Interviewer: The target is the ribosomal silencing factor RsfS from Chloroflexota: MNQSLRDAAQDARLAVDLASEAIASDILLLDISTSSDFADYFVIMSASSVRQINSLSESIDKGLRDSGLTRHHKEGIASSGWVLLDFGDLIIHIFGIEQREHYNLESAWSQATEVIRLQ

The starting binder is a nanobody, numbered sequentially rather than by an antibody scheme: QVQLVESGGGPVEAGGSLRLSCAASGRTRRISQMAWFRQAPGKEREFLSVLNFITKTTSIADSVKGRFTMSRDPAKITVYLQMNGLKPEDTAVYYCAADTGLSLDFPEGEDEYDDWGQGTQVTVSS

Computed backbone of the complex, before any changes:
Amino acid sequence: MNQSLRDAAQDARLAVDLASEAIASDILLLDISTSSDFADYFVIMSASSVRQINSLSESIDKGLRDSGLTRHHKEGIASSGWVLLDFGDLIIHIFGIEQREHYNLESAWSQATEVIRLQ
Amino acid sequence: QVQLVESGGGPVEAGGSLRLSCAASGRTRRISQMAWFRQAPGKEREFLSVLNFITKTTSIADSVKGRFTMSRDPAKITVYLQMNGLKPEDTAVYYCAADTGLSLDFPEGEDEYDDWGQGTQVTVSS
Repeated sequence: MNQSLRDAAQDARLAVDLASEAIASDILLLDISTSSDFADYFVIMSASSVRQINSLSESIDKGLRDSGLTRHHKEGIASSGWVLLDFGDLIIHIFGIEQREHYNLESAWSQATEVIRLQ
Repeated sequence: QVQLVESGGGPVEAGGSLRLSCAASGRTRRISQMAWFRQAPGKEREFLSVLNFITKTTSIADSVKGRFTMSRDPAKITVYLQMNGLKPEDTAVYYCAADTGLSLDFPEGEDEYDDWGQGTQVTVSS
């Protein structure tokens, strides 16, 4: 049971901190656990360029790995304007500006609890 | 491993309606997409519709647009295919499929889906 006590909320907050340190914009942490079948938290952020999407992906992946959280899956490519990092109960979405508006996950998950929002 | 069970098929008169259901069980937490396909005798399996669980949006094949609608039970992993204005050409075995690749796309190829149900027969009479 000791390893099962890992707190996904702390992992999500760490991801927010990593994104902020790497200068992502419009960082949003959603608690989706009451309305989701596949995860507990989304961390959503905006990047201004393909280069920044790649940099954010690498920084967040490394920072969470150093804290002991192993990534299950990575989806998308930076040139498409969207990358997803799947850590199980925590899912990270890194969007280009246009793709953030296009996919509009905030609206799709409007019933979720907004835990953190940073500009 | 995911188990999918389709239901709601059966005989129906032309012009009629049916609602198919597909219930998922087993390791369902990682399902990110569910789709409907059909296969008429002597034909290849045809994509009909897919629902993306991340964006909560659907895509539907042009051949059935306006007549078929896909939706999901908000409380559980069950998807529906509402079929209106049914024609004899809609006679087929209807299949539910599921995928765990966390994509925002709408994959239409049957090889994109890992898990399949047994199918439910829809027979539309004149």

Where does it sit?

Designer: Every structure and outcome here is a computed prediction, with no binding measurements behind it. The nanobody covers target strands bearing W82, L84 and F95, a helical patch from Y103 to W109, and acidic loops around F38. In CDR1, binder R29 forms salt bridges with target D40 and D89, and binder R30 with target D86. The framework's R72 pairs with target D37. CDR2 rests its I54 against target F38, F42 and L105, while CDR3 lays its L102 and L104 across the strands.

Interviewer: The first variant combines R30N and L104F. Besides its salt bridge, binder R30 hydrogen-bonds to the target backbone at F38 and G88, while binder L104 lies against target W82, F95 and Y103. Does predicted binding rise?

Designer: No, it falls sharply. The asparagine only grazes target D86, and the phenylalanine leaves F95 and Y103 to lie on E75, G76, W82 and L84. Either mutation could be responsible. The starting design remains the current lead.

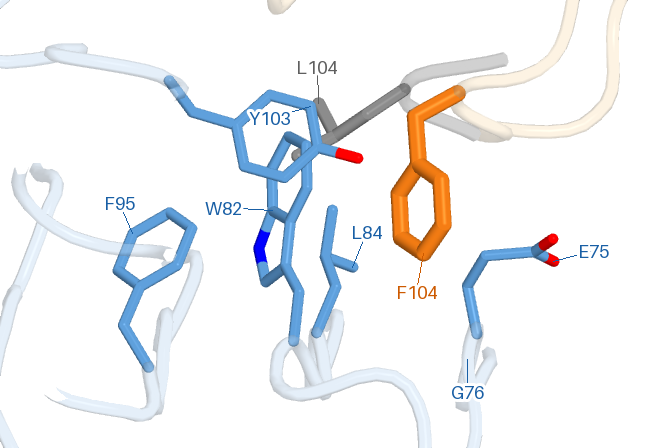
Binder L104F near target W82, F95 and Y103, with the old side chain gray, the new one orange and target residues blue. Only one of the repeated predictions is pictured each time, with dashes for its possible hydrogen bonds; only those that persist from model to model count as bonds in the text.

Interviewer: Is R30G alone, replacing that same salt-bridging arginine, likely to make the binder stickier?

Designer: No, likely less sticky. Glycine makes a backbone hydrogen bond with target D37, but the arginine's bonds are gone, and binder L104 slips off target F95 and Y103. A long, positive side chain probably helps anchor the nanobody at this acidic edge.

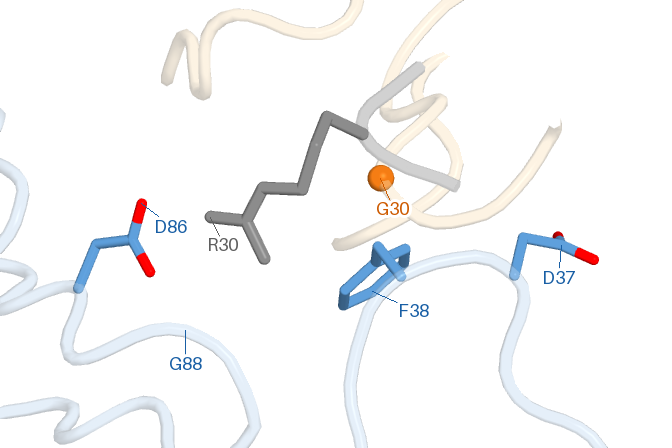
Binder R30G with target D37, F38, D86 and G88.

Interviewer: Next come K56R and S103T. Binder K56 rests on target A108 and W109, and binder S103 only brushes target E75 and W82. What is the predicted consequence for binding?

Designer: Improvement. The arginine keeps that packing and adds hydrogen bonds to the target backbone at S35 and A108, while the threonine just skims W82. Arginine's branched tip suits backbone carbonyls, but the mutations arrive together, so neither gets sole credit. Both enter the current lead.

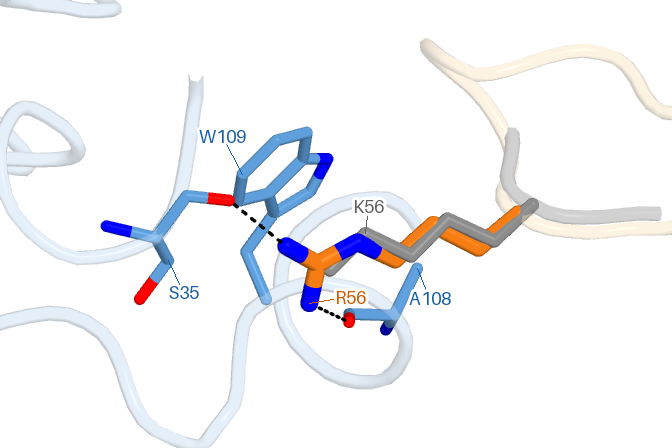
Binder K56R with target S35, A108 and W109.

Interviewer: Consider L104I with D105E. Binder L104 sits on target W82, F95 and Y103, and binder D105 hardly reaches that tyrosine. Is this variant predicted to strengthen or weaken binding?

Designer: To weaken it. The isoleucine meets target E75 and W82 but loses F95 and Y103, and the glutamate finds no lasting partner. Isoleucine branches closer to the backbone than leucine, which may fit this aromatic patch less well.

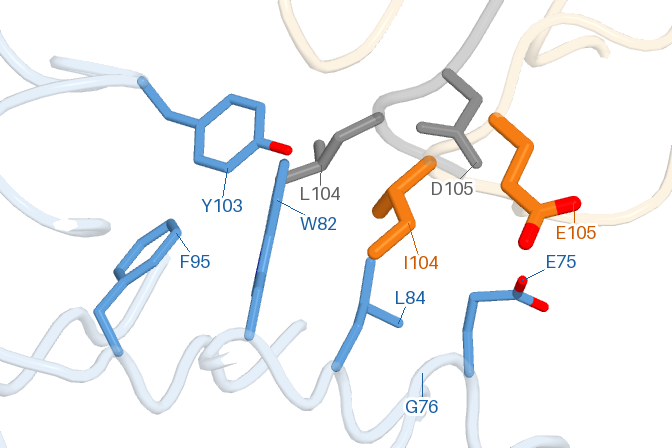
Binder L104I and D105E with target E75, W82, F95 and Y103.

Interviewer: Binder T55 makes only glancing contact with target Y103, L105 and A108. Does T55N hurt binding?

Designer: Yes, it is predicted to hurt badly. The asparagine still brushes target L105 and A108, but neighboring binder I54 loses its packing against L105. Threonine may help hold CDR2 in shape, though such small contact changes don't fully explain the drop.

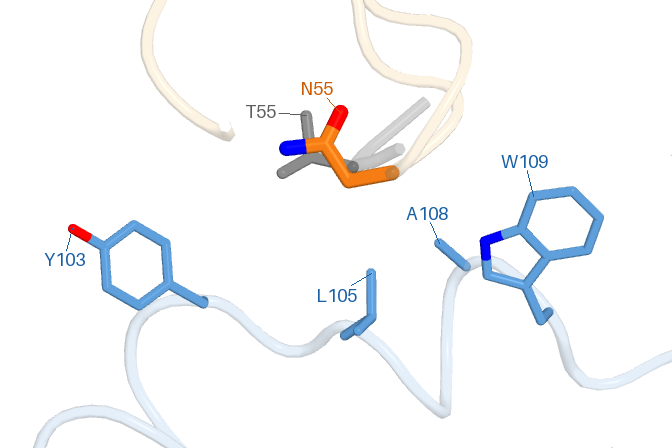
Binder T55N with target Y103, L105, A108 and W109.

Interviewer: Now L104F comes alone, replacing the leucine that touches target W82, F95 and Y103. Does computed binding rise?

Designer: No, it falls. The ring settles on target E75, W82 and L84, away from F95 and Y103. Elsewhere CDR3 gains hydrogen bonds to target H73 and E75, while binder I54 loses target L105. The larger side chain apparently cannot take leucine's place, and the added bonds don't compensate.

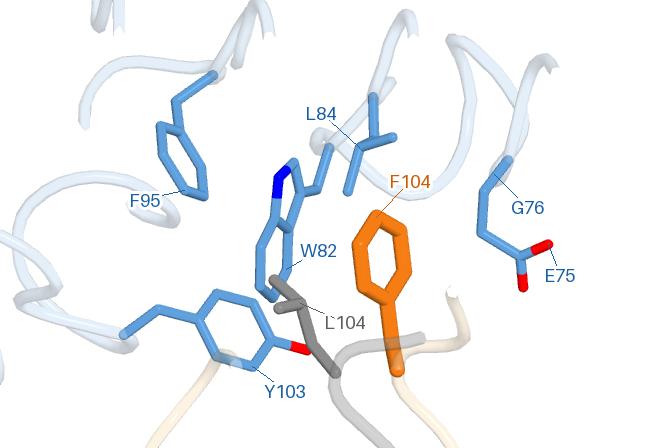
Binder L104F with target E75, W82, L84, F95 and Y103.

Interviewer: Take R56W with L102I. Binder R56 bonds to the target backbone at S35 and A108 and leans on A108 and W109. Binder L102 covers target L84 and D86. Is the variant likely to be stickier?

Designer: No, likely less sticky. Tryptophan keeps the packing but loses the hydrogen bonds. Isoleucine keeps its partners and adds a bond from its backbone to target H73. Binder R29 and F53 also lose contacts with target F38, so one or both mutations may shift how the nanobody sits.

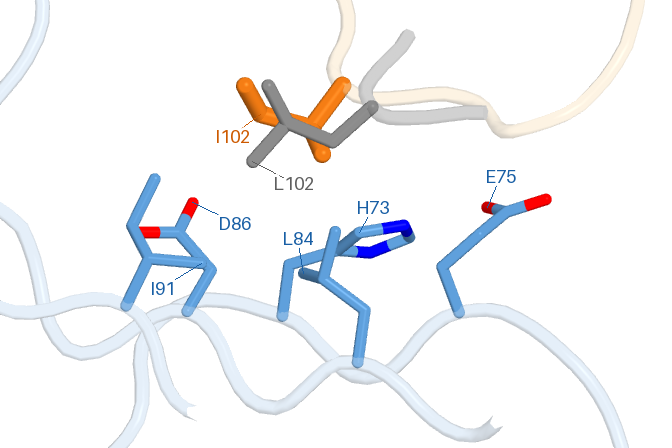
Binder L102I with target H73, L84 and D86.

Interviewer: Binder G101 has no consistent contact with the target. Describe the predicted binding consequence of G101I.

Designer: Improvement. The isoleucine lies against target H73 and E75. Binder L102 now also reaches target F38 and I91, and binder T103 meets target E75. The added side chain probably fills unused space and may steady a flexible loop. It joins the current lead.

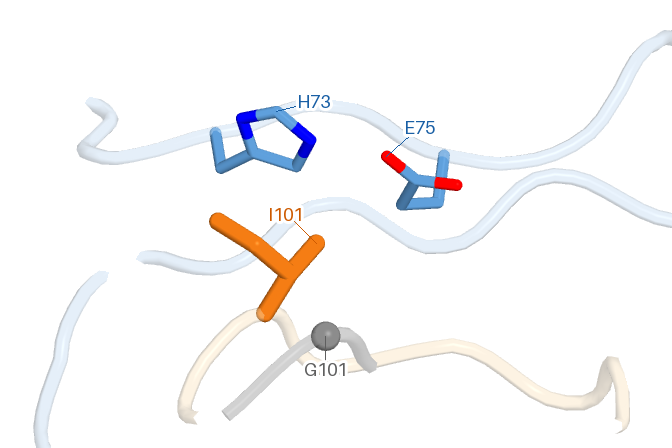
Binder G101I with target H73 and E75.

Interviewer: Binder T103 now rests on target E75, and binder L104 on target W82, L84, F95 and Y103. Are T103V and L104I together predicted to strengthen or weaken binding?

Designer: To weaken it. Valine still touches target E75, but the new isoleucine sits on E75, W82 and L84, again missing F95 and Y103. Binder I54 also parts from target F42. Lost aromatic packing is a plausible cause, though the valine's share is unclear.

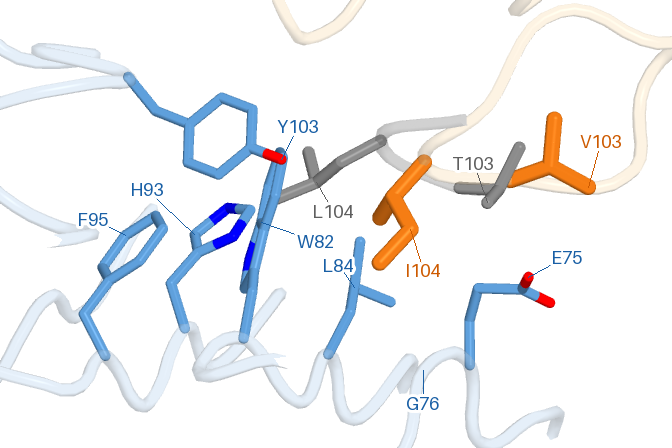
Binder L104I and T103V with target E75, W82, L84, F95 and Y103.

Interviewer: R56K restores lysine where the binder's arginine lies on target W109 and bonds to the backbone of S35 and A108. Does it hurt binding?

Designer: No, predicted binding is essentially unchanged. Lysine contacts target A108 and W109 and keeps the hydrogen bond to A108, so the bond to S35 looks dispensable here. Either long, positive residue seems to serve, which cautions against crediting arginine for the earlier gain. The current lead keeps R56.

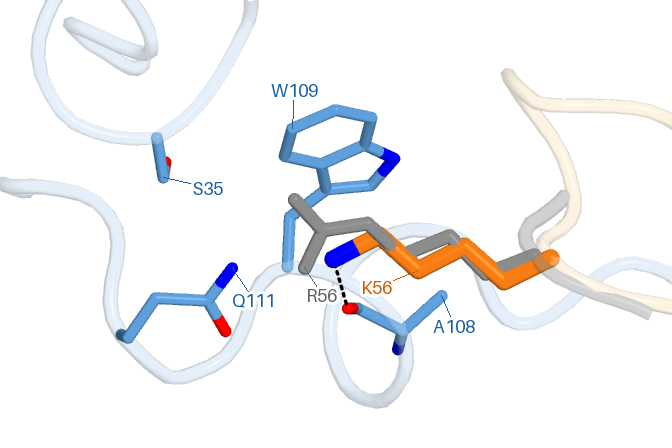
Binder R56K with target S35, A108 and W109.

Interviewer: L104I now appears by itself, replacing the leucine on target W82, L84, F95 and Y103. Does modelled binding rise?

Designer: No, it falls steeply. Of those partners, isoleucine retains only W82, and contacts slip in all three binder loops. Since the two residues are isomers, shape appears to matter beyond hydrophobicity. The contacts don't settle why the fall is milder alongside T103V.

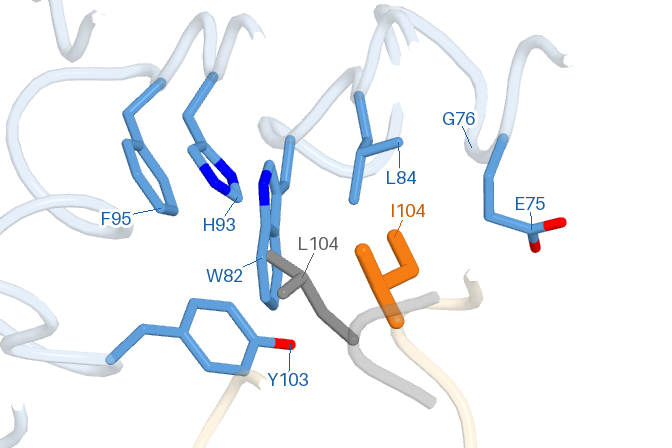
Binder L104I with target W82, L84, F95 and Y103.

Interviewer: Another variant pairs D99R with L102P. Binder D99 has no stable target partner, while binder L102 touches target F38, L84, D86 and I91. Is the binder likely to get stickier?

Designer: Yes, likely stickier. Proline keeps all of those except F38, and the arginine makes no lasting contact either. Binder R29 gains packing against target A39, and binder T103 a hydrogen bond to target E75. Proline may stiffen CDR3 in a useful shape, and the charge reversal may suit an acidic surface, but their effects can't be separated. Both pass into the current lead.

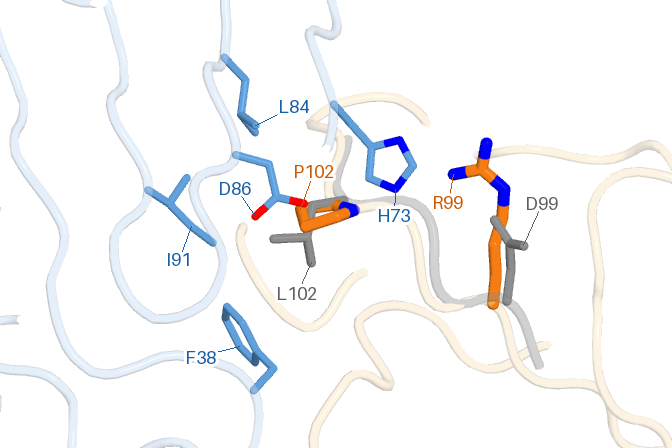
Binder L102P and D99R with target F38, L84, D86 and I91.

Interviewer: Now R29S with D105F. Binder R29 has its salt bridges to target D40 and D89, packing against F38 and A39, and a backbone bond with F38. Binder D105 leans on target W82. What is the expected effect on binding?

Designer: Decline. Serine preserves the backbone bond and touches target D37, but the salt bridges vanish, as does the one between binder R72 and target D37. Phenylalanine simply stays on target W82. Lost charge pairing is a likely reason, although neither mutation is isolated.

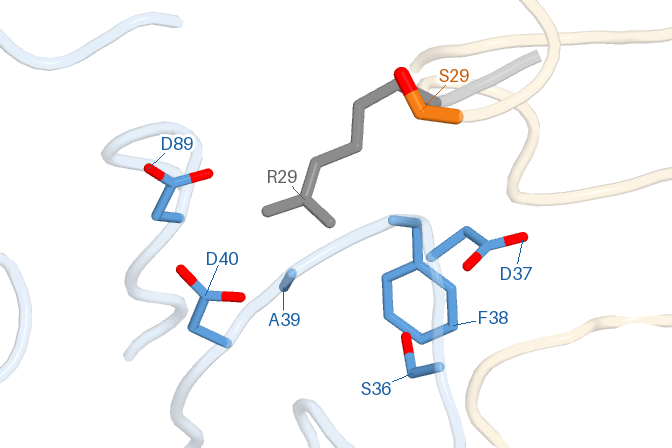
Binder R29S with target D37, F38, A39, D40 and D89.

Interviewer: L104K puts lysine where the binder's leucine meets target W82, L84, F95 and Y103. Is it predicted to strengthen or weaken binding?

Designer: To weaken it greatly. Lysine holds on to target W82 alone, and binder R72 loses its salt bridge. A flexible chain with a charged tip is probably a poor substitute for leucine's compact fork on this hydrophobic patch.

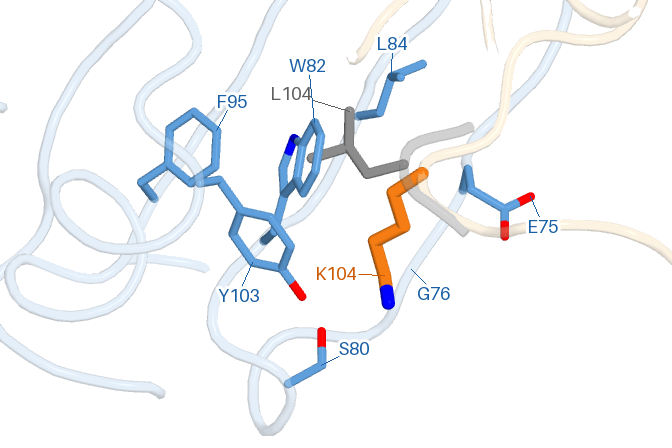
Binder L104K with target W82, L84, F95 and Y103.

Interviewer: L104V and D105P replace that same leucine and the binder aspartate resting on target W82. Do they hurt binding?

Designer: Yes, severely, in the prediction. Valine reaches only target E75 and W82, proline scarcely meets target Y103, and CDR2 loses contacts with target F38 and F42. Valine may be too short and, like isoleucine, branch too early, while proline could also distort the loop.

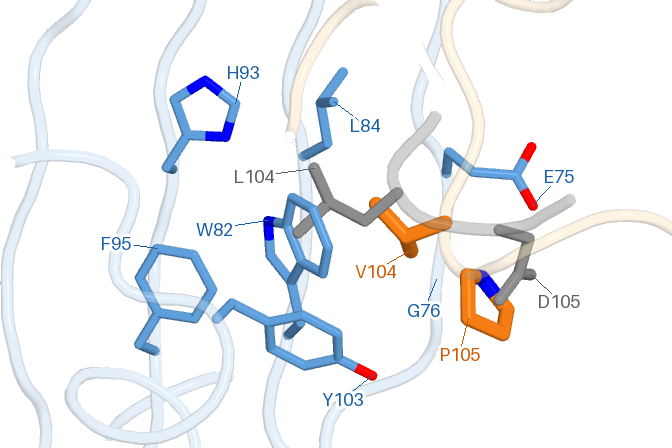
Binder L104V and D105P with target E75, W82, F95 and Y103.

Interviewer: Binder P102 nestles against target L84, D86 and I91. Does predicted binding rise after P102W?

Designer: No, it falls a long way. Tryptophan keeps target L84 and I91 and trades D86 for F38, while binder R29 loses its backbone bond to F38 and binder I54 its packing there. The bulky ring may crowd the other loops away from that phenylalanine. The current lead keeps proline.

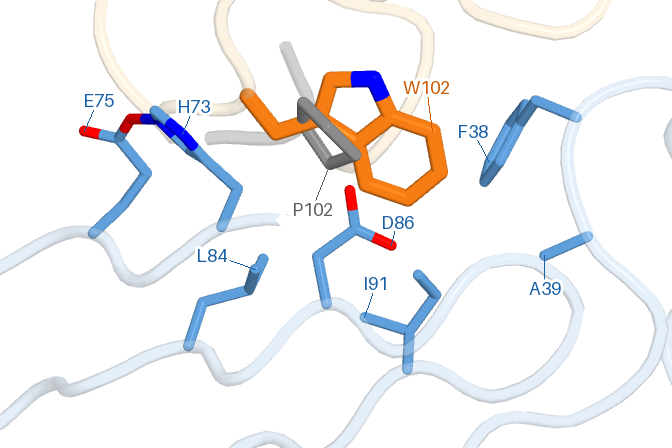
Binder P102W with target F38, L84, D86 and I91.

Interviewer: Which design comes out best overall?

Designer: The one carrying K56R, D99R, G101I, L102P and S103T. It is predicted to bind far better than the start, with a confidently modelled interface. Its sequence is: QVQLVESGGGPVEAGGSLRLSCAASGRTRRISQMAWFRQAPGKEREFLSVLNFITRTTSIADSVKGRFTMSRDPAKITVYLQMNGLKPEDTAVYYCAARTIPTLDFPEGEDEYDDWGQGTQVTVSS

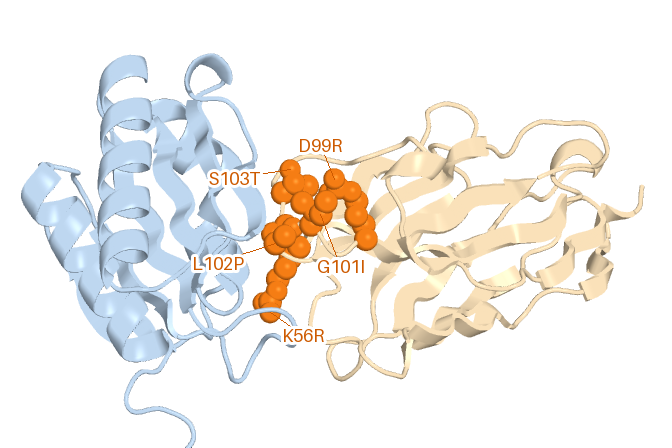
The whole final complex, with the target pale blue, the binder pale orange and side chains that differ from the start as orange spheres.

Interviewer: So what does this target want from a binder?

Designer: The predictions favor positive charge along the target's acidic edge and closely fitted hydrophobic groups across its strands. Binder arginines at 29, 30 and 72 pair with target aspartates, and variants that shorten either CDR1 arginine fare worse. In CDR2, they favor keeping I54 against target F38, F42 and L105, threonine beside it at 55, and arginine or lysine at 56 to reach the target backbone.

In CDR3, the preference is for isoleucine at 101 over target H73 and E75. Compact proline at 102 is favored in company with binder R99, and threonine at 103 offers a hydrogen bond to target E75, though neither is shown to help alone. Binder position 104 wants leucine, since every replacement tried loses target F95 and Y103. The predictions argue against aromatic, beta-branched or lysine side chains there, and against tryptophan at 102 or asparagine at 55.